Interviewer: How does an antibody grip a site where lysines and acidic residues crowd around a few leucines and isoleucines? The target is a GST N-terminal domain-containing protein from Pseudomonadota, and the binder is an antibody Fv.

Target sequence: MKPILFILNMPFEDGPGKMWVCSHCAMIEGALQFNLHWQEHVDIRRIDFAKPREQVVELLGEDNQWLPVLILKDKRTITDPVAIINHLANEFGGAAAHP

Starting binder: VH: EVQLVESGGGLVQPGGSLRLSCAASGFTFSSYDMNWVRQAPGKGLEWVSWIGDDGSKIYYADSVKGRFTISRDNAKNSLSLQMNSLRDEDTAVYYCARDDASTILSGPDVWGQGTTVTVSS VL: DIQMTQSPSSVSASVGDRVTITCRASQGIWKYLAWYQQKPGKAPKFLIYAAKNLQSGVPSRFSGSGSGTDFTLTISSLQPEDFATYYCLQFTSQPDTFGGGTKVEIK

Folding the sequences together gives this model.
Amino acid sequence: MKPILFILNMPFEDGPGKMWVCSHCAMIEGALQFNLHWQEHVDIRRIDFAKPREQVVELLGEDNQWLPVLILKDKRTITDPVAIINHLANEFGGAAAHP
Amino acid sequence: EVQLVESGGGLVQPGGSLRLSCAASGFTFSSYDMNWVRQAPGKGLEWVSWIGDDGSKIYYADSVKGRFTISRDNAKNSLSLQMNSLRDEDTAVYYCARDDASTILSGPDVWGQGTTVTVSS
Amino acid sequence: DIQMTQSPSSVSASVGDRVTITCRASQGIWKYLAWYQQKPGKAPKFLIYAAKNLQSGVPSRFSGSGSGTDFTLTISSLQPEDFATYYCLQFTSQPDTFGGGTKVEIK
Repeated sequence: MKPILFILNMPFEDGPGKMWVCSHCAMIEGALQFNLHWQEHVDIRRIDFAKPREQVVELLGEDNQWLPVLILKDKRTITDPVAIINHLANEFGGAAAHP
Repeated sequence: EVQLVESGGGLVQPGGSLRLSCAASGFTFSSYDMNWVRQAPGKGLEWVSWIGDDGSKIYYADSVKGRFTISRDNAKNSLSLQMNSLRDEDTAVYYCARDDASTILSGPDVWGQGTTVTVSS
Repeated sequence: DIQMTQSPSSVSASVGDRVTITCRASQGIWKYLAWYQQKPGKAPKFLIYAAKNLQSGVPSRFSGSGSGTDFTLTISSLQPEDFATYYCLQFTSQPDTFGGGTKVEIK
């Protein structure tokens, strides 16, 4: 089974006429763009902003809907975007997050 | 047909060693995480150890850490448990069990019939 | 470590009875709970995953419920082939832990 990476669909509306990107999810989207081979090893799921985030709730419960989140095969979770990028680079090769 | 067949059980004295094997067939063994689970006579089930599908992650129950070593050979579709420094409380039927890979919300789905280890003076 | 408290330890019931078995986790495990059936001299049989989902081939008289800490396995109409010991398993974190088991006996 592949690790599961949940990222927000962007841009998203929050407030009338106000469009946003999640800076954490945008960092991961950028890393994915420059490490295209990760998509063969990671189940990447893009989730709408509005709660409940049903796919996330199904795996982590309604109190744990923060995105981004990487769910590992051993059920550990990583939410820090730099840690997510560095974990993927370490496991599957490619470019890590520059300090 | 998905099958797991344990072997290598037997009678051993305290302090002795024994190596259990589990032969897998009917599925892509290298895609599945694996467990050893034991059951002492007349007692419940006790998880012993777990190994990830590529062998890079391993966990043990506290009761066996330092004495037991889990390993796998994906080329031979084989899971092993090396048991050293055996004690009377290690007497049990030992099962190998495959973790269901369809969702992280699932656990061991296929079990072997078990092999019996008896530790007795 | 997460302790699983399973109750009752045994139950005597008649064919056709509704039987309820409970497991309580010492801390929240969301839905990371499975149920197994074991007959004497046999390996455990996988019944239920994610607290409530029946494995293929498991009769619909079996059902599971709960999330968090309190979980229930129900047999809605006990059949002679359901005479067995039932175990819950949490697999949220290592070590995985089983409940102590519930032996279901037919009167």

Designer: It has to cover the nonpolar surface while finding partners for the charges and backbone groups it buries. All structures and binding outcomes here are computed, and none has been measured. HC and LC mark the binder's heavy and light chains, and unprefixed residues belong to the target. Numbering runs sequentially along each chain and follows no antibody scheme.

Interviewer: HC S31 grazes M1, while LC W30 lies against V57, L60 and G61 and hydrogen-bonds to the E58 backbone. Does HC S31->N + LC W30->R gain or lose affinity?

Designer: It loses predicted affinity, so the start remains the parent sequence. The candidate has no reliable modelled pose, so contacts cannot explain the loss, and either mutation could be responsible.

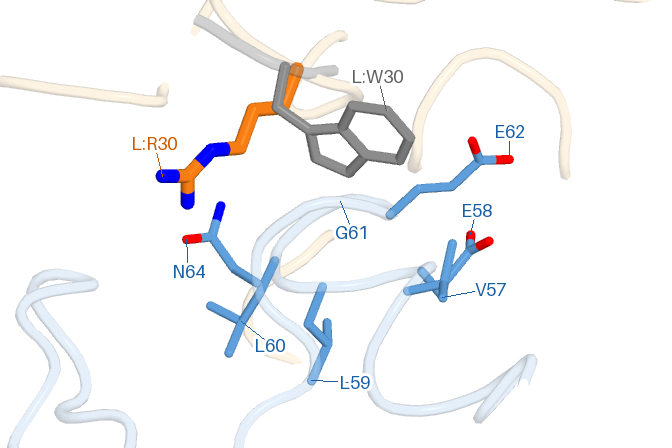
LC W30->R beside target residues V57 to E62, with the old side chain gray, the new one orange and the target blue. Only one of the repeated predictions is pictured each time, with dashes for its possible hydrogen bonds; only those that persist from model to model count as bonds in the text.

Interviewer: Next is HC Y59->N + LC W30->Y + LC Y32->R. HC Y59 hydrogen-bonds to D74, and LC Y32 bonds to the L59 backbone and rests on K75. Where does this land relative to the parent sequence?

Designer: Below it in the predictions, with its placement uncertain. Removing two hydrogen-bonding tyrosines may be costly, but the three effects cannot be separated.

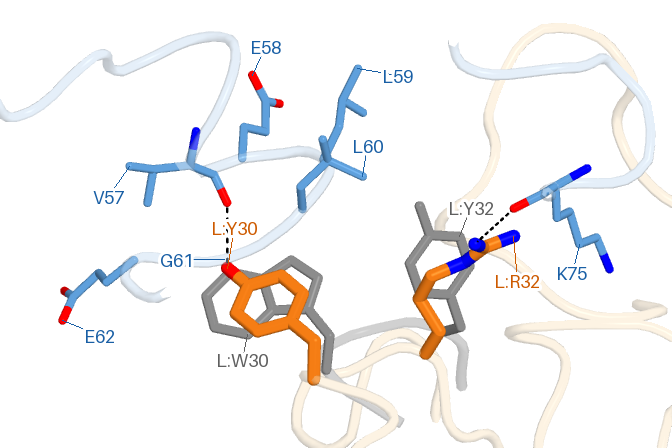
LC W30->Y + LC Y32->R with target residues V57 to E62 and K75.

Interviewer: HC K57 sits near the like charge of R76. What happens to affinity with HC K57->L?

Designer: Predicted affinity holds steady, and the parent sequence stays. The leucine rests against D74, and contacts with K73, M1 and E58 appear elsewhere. Since relieving the repulsion brings no clear gain, it is probably a minor burden.

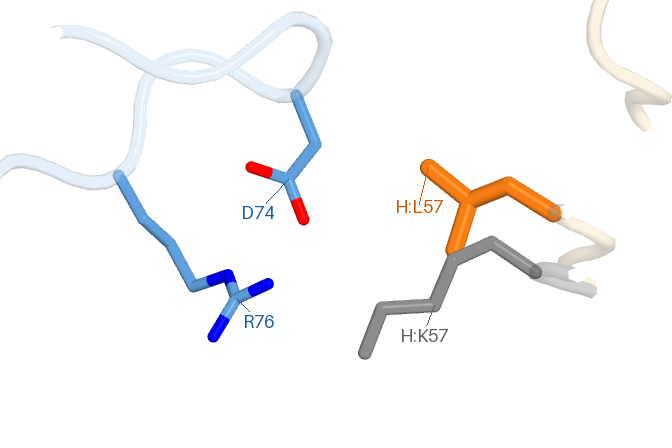
HC K57->L with target residues D74 and R76.

Interviewer: LC F91, in CDR-L3, leans on K75. Does LC F91->H damage the interface?

Designer: No, it is predicted to benefit binding, and it enters the parent sequence. LC H91 hydrogen-bonds to K75 through both backbone and side chain. A ring with a polar nitrogen plausibly suits this lysine better than a purely hydrocarbon one.

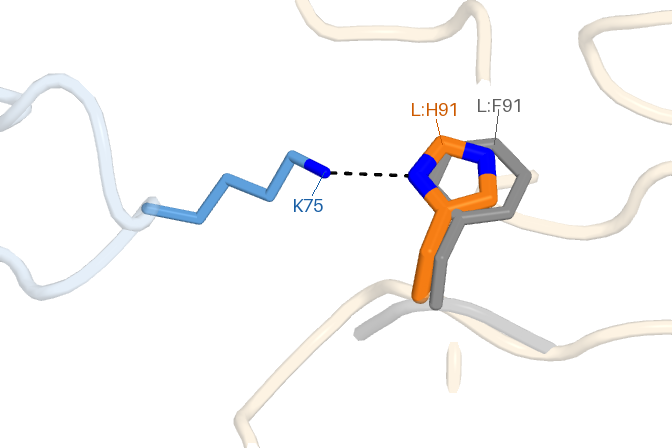
LC F91->H with target residue K75.

Interviewer: Its neighbour LC T92 only brushes D74 and K75. What happens to binding if we go with LC T92->R?

Designer: It improves in the model, and the arginine is carried forward. It lies along K75 and hydrogen-bonds to that residue's backbone, while LC W30 picks up contact with E62. Placing arginine beside lysine looks unfavorable, but its long side chain probably lets it reach the backbone carbonyl while keeping the charges apart.

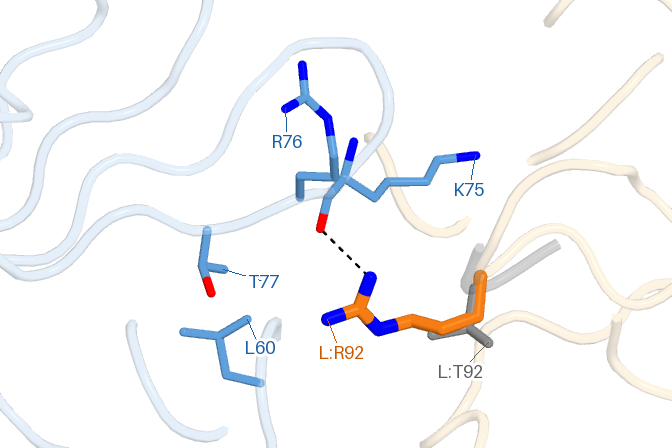
LC T92->R with target residues L60, K75, R76 and T77.

Interviewer: HC D33 and HC D53 both form salt bridges with K73, and the latter also bonds to the M1 backbone. LC W30 spans V57 to E62. Does HC D33->W + HC D53->W + LC W30->R gain or lose affinity?

Designer: It loses a great deal of predicted affinity, and no dependable pose emerges. Replacing two of K73's acidic partners with bulky rings is a plausible cause, though the light-chain mutation may contribute.

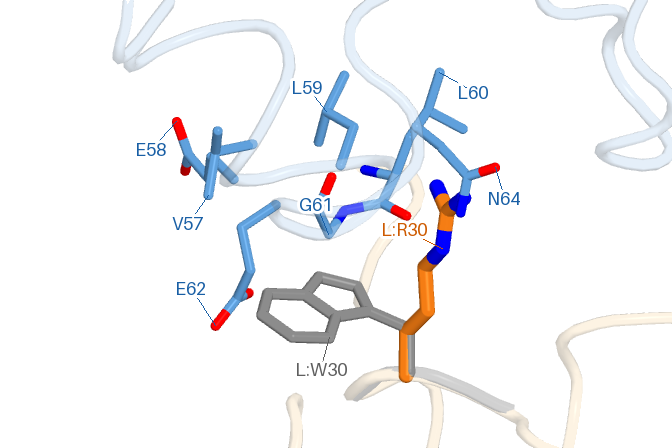
LC W30->R, laid onto the parent sequence's pose, with target residues V57 to E62 and N64.

Interviewer: Consider HC D33->Y + HC K57->Y + HC I104->Y. The aspartate pairs with K73, the lysine is near R76, and the isoleucine, in CDR-H3, touches M1, I4 and L59. Where does this candidate land?

Designer: Above the parent sequence in the predictions, so all three are kept. HC Y104 retains the isoleucine's contacts, extends to I71, L72, K73 and K75, and hydrogen-bonds to the I71 and L72 backbones. HC Y33 bonds to the K73 backbone, HC Y57 covers K73 and D74, and HC D54 gains a salt bridge to K73. HC Y104 looks important because it combines nonpolar contact with polar anchoring, but its share is not isolated.

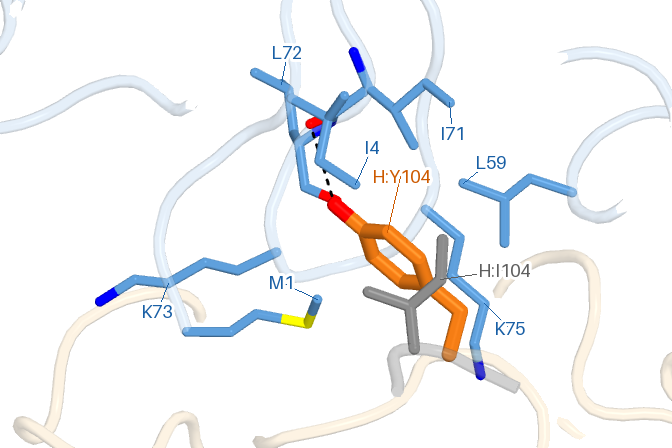
HC I104->Y with target residues M1, I4, L59, I71, L72, K73 and K75.

Interviewer: LC R92 still bonds to the K75 backbone. What happens to affinity when LC R92->K is introduced?

Designer: Computed affinity falls. Lysine keeps the charge but loses the hydrogen bond and hardly meets K75. That suggests the reach and geometry of arginine's guanidinium group matter beyond its charge.

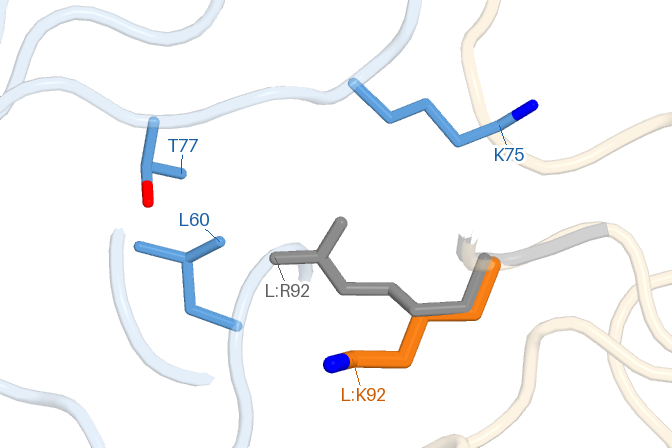
LC R92->K with target residues L60, K75 and T77.

Interviewer: HC S102 skims M1, LC Y32 engages L59 and K75, and LC H91 hydrogen-bonds to K75. Does HC S102->W + LC Y32->L + LC H91->Q damage the interface?

Designer: Yes, binding is expected to suffer badly. There is no trustworthy pose to inspect. Disturbing two partners of K75 at once could explain it, as could the added bulk in CDR-H3.

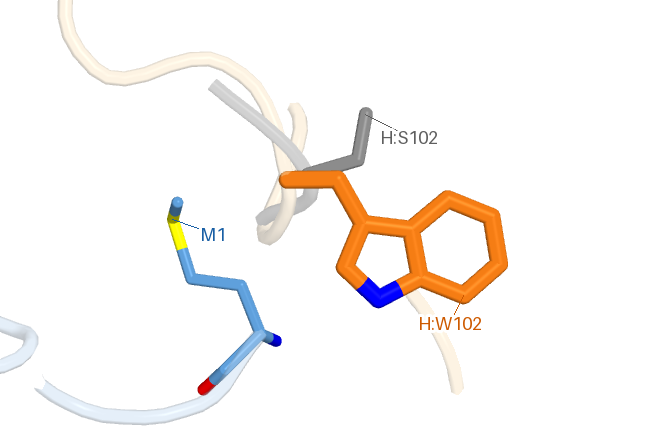
HC S102->W, laid onto the parent sequence's pose, with target residue M1.

Interviewer: HC A101 shares a backbone-to-backbone hydrogen bond with M1, and LC R92 holds the K75 backbone. What happens to binding with HC A101->W + LC R92->S?

Designer: It gets much weaker in the model. The tryptophan lies against K73, D74 and K75, while the serine scarcely reaches K75. HC Y104 loses its bond to I71 and its packing against L72, and HC Y59 loses a bond to R76. The large ring may unsettle its neighbours, compounding the loss of arginine.

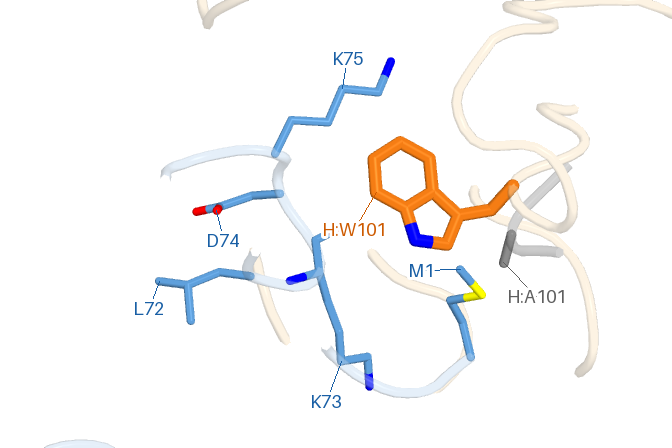
HC A101->W with target residues M1 and L72 to K75.

Interviewer: Take that same partner of the K75 backbone on its own. Does LC R92->E gain or lose affinity?

Designer: It loses predicted affinity by a wide margin, leaving no convincing pose. Glutamate cannot donate a hydrogen bond to a backbone carbonyl, and nearby acids such as D74 may repel it. A target lysine does not automatically call for an acidic partner.

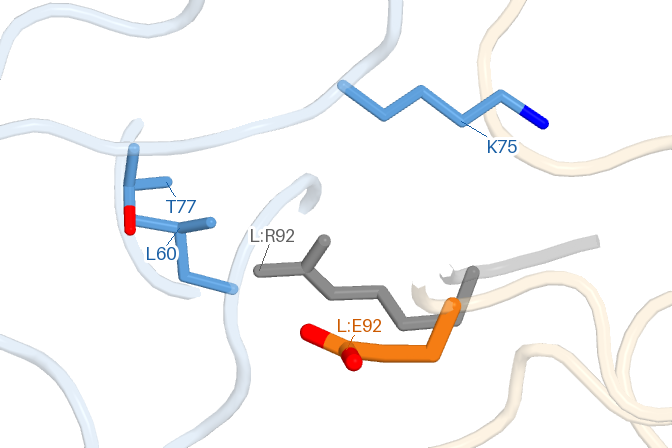
LC R92->E with target residues L60, K75 and T77.

Interviewer: HC Y104 reaches from M1, I4 and L59 to the I71 and L72 backbones. LC W30 covers V57, L60 and G61 and bonds to the V57 and E58 backbones. Where does HC Y104->D + LC W30->I land?

Designer: Far below the parent sequence, as computed. The aspartate touches only M1 and K75, the isoleucine only L60 and G61, and both positions lose their hydrogen bonds. I suspect a short, charged side chain fits the tyrosine's partly nonpolar niche poorly, though both mutations may count.

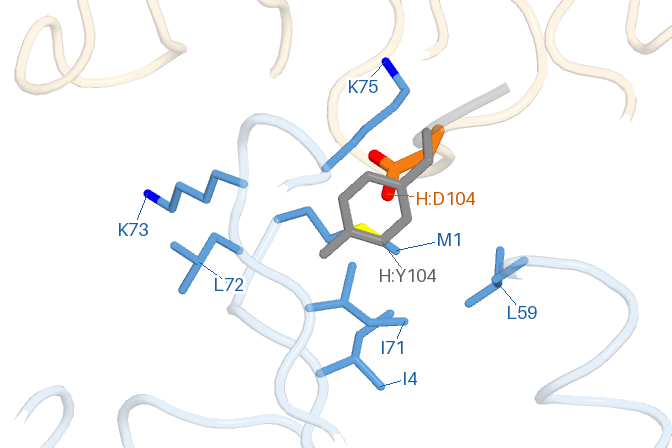
HC Y104->D with target residues M1, I4, L59, I71, L72, K73 and K75.

Interviewer: In CDR-H2, HC G52 makes no lasting target contact, and HC Y57 rests on K73 and D74. What happens to affinity with HC G52->D + HC Y57->L?

Designer: Predicted affinity rises, and this becomes the parent sequence. HC D52 forms a salt bridge with K73, joining HC D53 and HC D54, while HC L57 keeps contact with D74. HC D53 gains a bond to the M1 backbone, and HC Y33 gives up its bond to K73. The fuller acidic cluster is a likely benefit, but the leucine may also help.

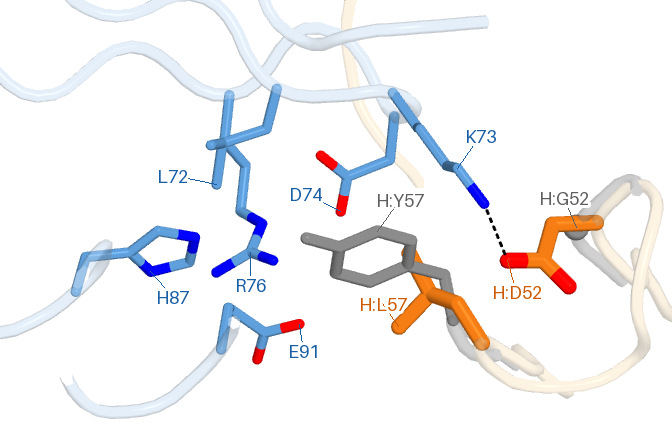
HC G52->D + HC Y57->L with target residues including L72, K73, D74 and R76.

Interviewer: Does LC R92->Y, which replaces the donor to the K75 backbone with an aromatic residue, damage the interface?

Designer: Yes, modelled binding suffers. Tyrosine makes only glancing contact with D74 and K75. Its hydroxyl can donate a hydrogen bond, but the rigid ring apparently cannot deliver it to the same spot.

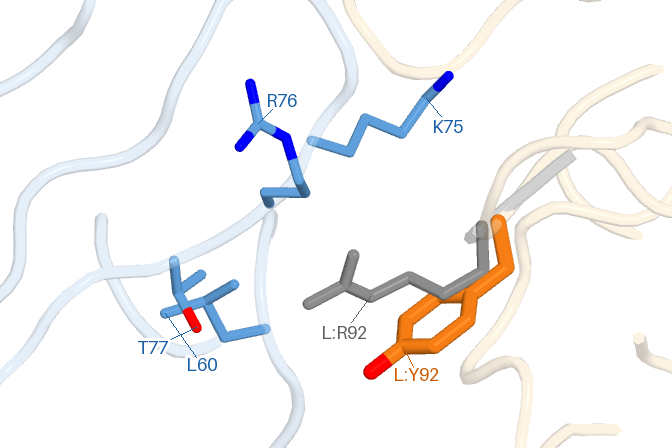
LC R92->Y with target residues L60, K75, R76 and T77.

Interviewer: LC W30 still covers the helix end around L60 and bonds to the V57 and E58 backbones. What happens to binding if we go with LC W30->P?

Designer: Very little; predicted binding is roughly unchanged, and the parent sequence keeps tryptophan. Proline touches L60 and G61 without those hydrogen bonds. Elsewhere, CDR-H3 gains contacts with K75 and L59, while CDR-H2 loses a bond to M1 and a salt bridge to K73. The tryptophan thus seems dispensable here, which cautions against blaming its loss for the earlier combined results.

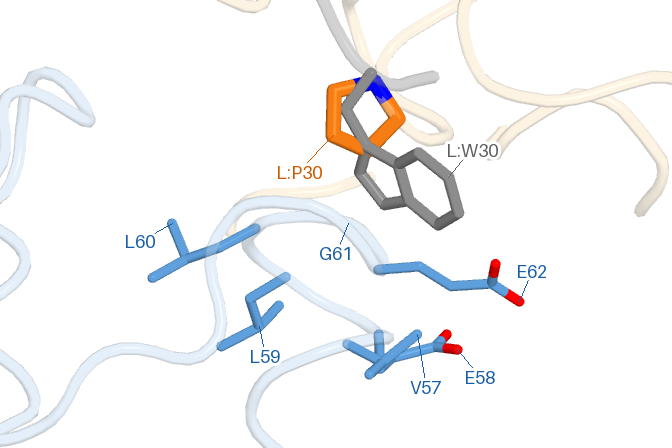
LC W30->P with target residues V57 to E62.

Interviewer: HC S56 just brushes K73, LC W30 sits on that helix end, and LC R92 bonds to K75. Does HC S56->D + LC W30->N + LC R92->K gain or lose affinity?

Designer: It loses heavily in the predictions. The aspartate finds no stable partner, the asparagine bonds to the L59 backbone but lacks the tryptophan's packing, and the lysine only grazes D74 and K75. That lysine is unfavorable alone in an earlier parent sequence, so the larger drop suggests an added cost from one or both of the others.

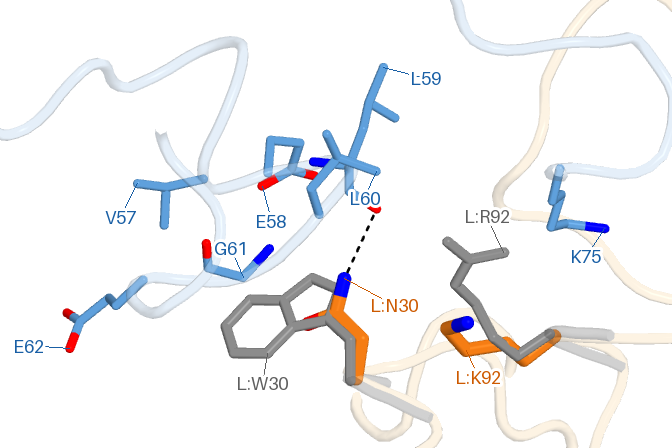
LC W30->N + LC R92->K with target residues V57 to E62 and K75.

Interviewer: HC S102 has only a faint contact with M1. What happens to affinity when HC S102->F is introduced?

Designer: Computed affinity falls. Phenylalanine also hardly touches M1, although HC Y33 and HC A101 gain contact with M1, and HC W50 with D74. These contacts do not explain the decline.

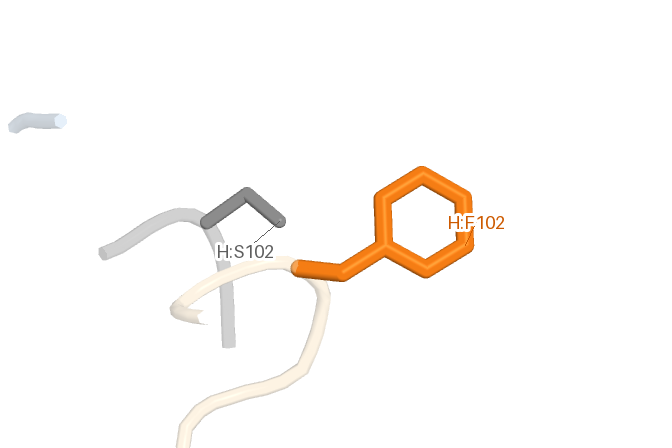
HC S102->F, with no target residue close enough to be drawn.

Interviewer: Which candidate ranks highest overall?

Designer: The one carrying HC D33->Y + HC G52->D + HC K57->L + HC I104->Y + LC F91->H + LC T92->R. Its predicted binding is far better than the start's, and its interface is modelled with confidence.

Its sequence: VH: EVQLVESGGGLVQPGGSLRLSCAASGFTFSSYYMNWVRQAPGKGLEWVSWIDDDGSLIYYADSVKGRFTISRDNAKNSLSLQMNSLRDEDTAVYYCARDDASTYLSGPDVWGQGTTVTVSS VL: DIQMTQSPSSVSASVGDRVTITCRASQGIWKYLAWYQQKPGKAPKFLIYAAKNLQSGVPSRFSGSGSGTDFTLTISSLQPEDFATYYCLQHRSQPDTFGGGTKVEIK

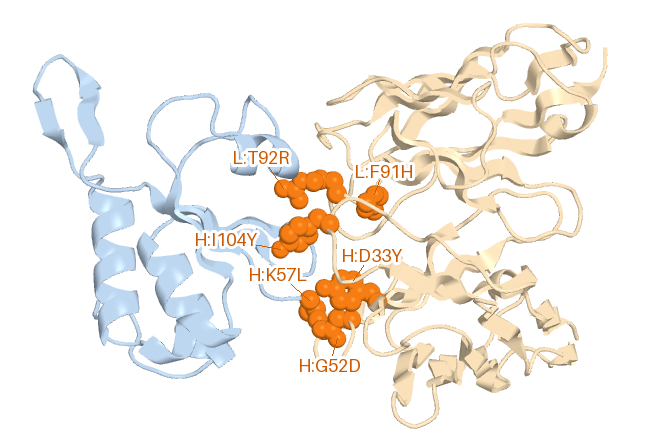
The whole final complex, with the target pale blue, the binder pale orange and side chains that differ from the start as orange spheres.

Interviewer: So what does this target want from a binder?

Designer: The predictions favor treating its two central lysines differently. K73 suits an acidic cluster, supplied by HC D52, HC D53 and HC D54. K75 suits hydrogen bonding and ring contacts, with histidine at LC 91, tyrosine at LC 32, and arginine at LC 92 to reach its backbone.

They also favor tyrosine at HC 104, covering M1, I4 and L59 while bonding to the I71 and L72 backbones. Around that core, HC L57 and HC Y59 meet D74, and LC K31 pairs with E58. At LC 30, either tryptophan or proline serves to cover L60 and G61.

They disfavor lysine, tyrosine and especially glutamate in place of LC R92, along with phenylalanine at HC 102. Less certainly, because the evidence comes from combined mutations, they warn against aspartate at HC 104, tryptophan at HC 101 or HC 102, and trading K73's acidic partners for tryptophans.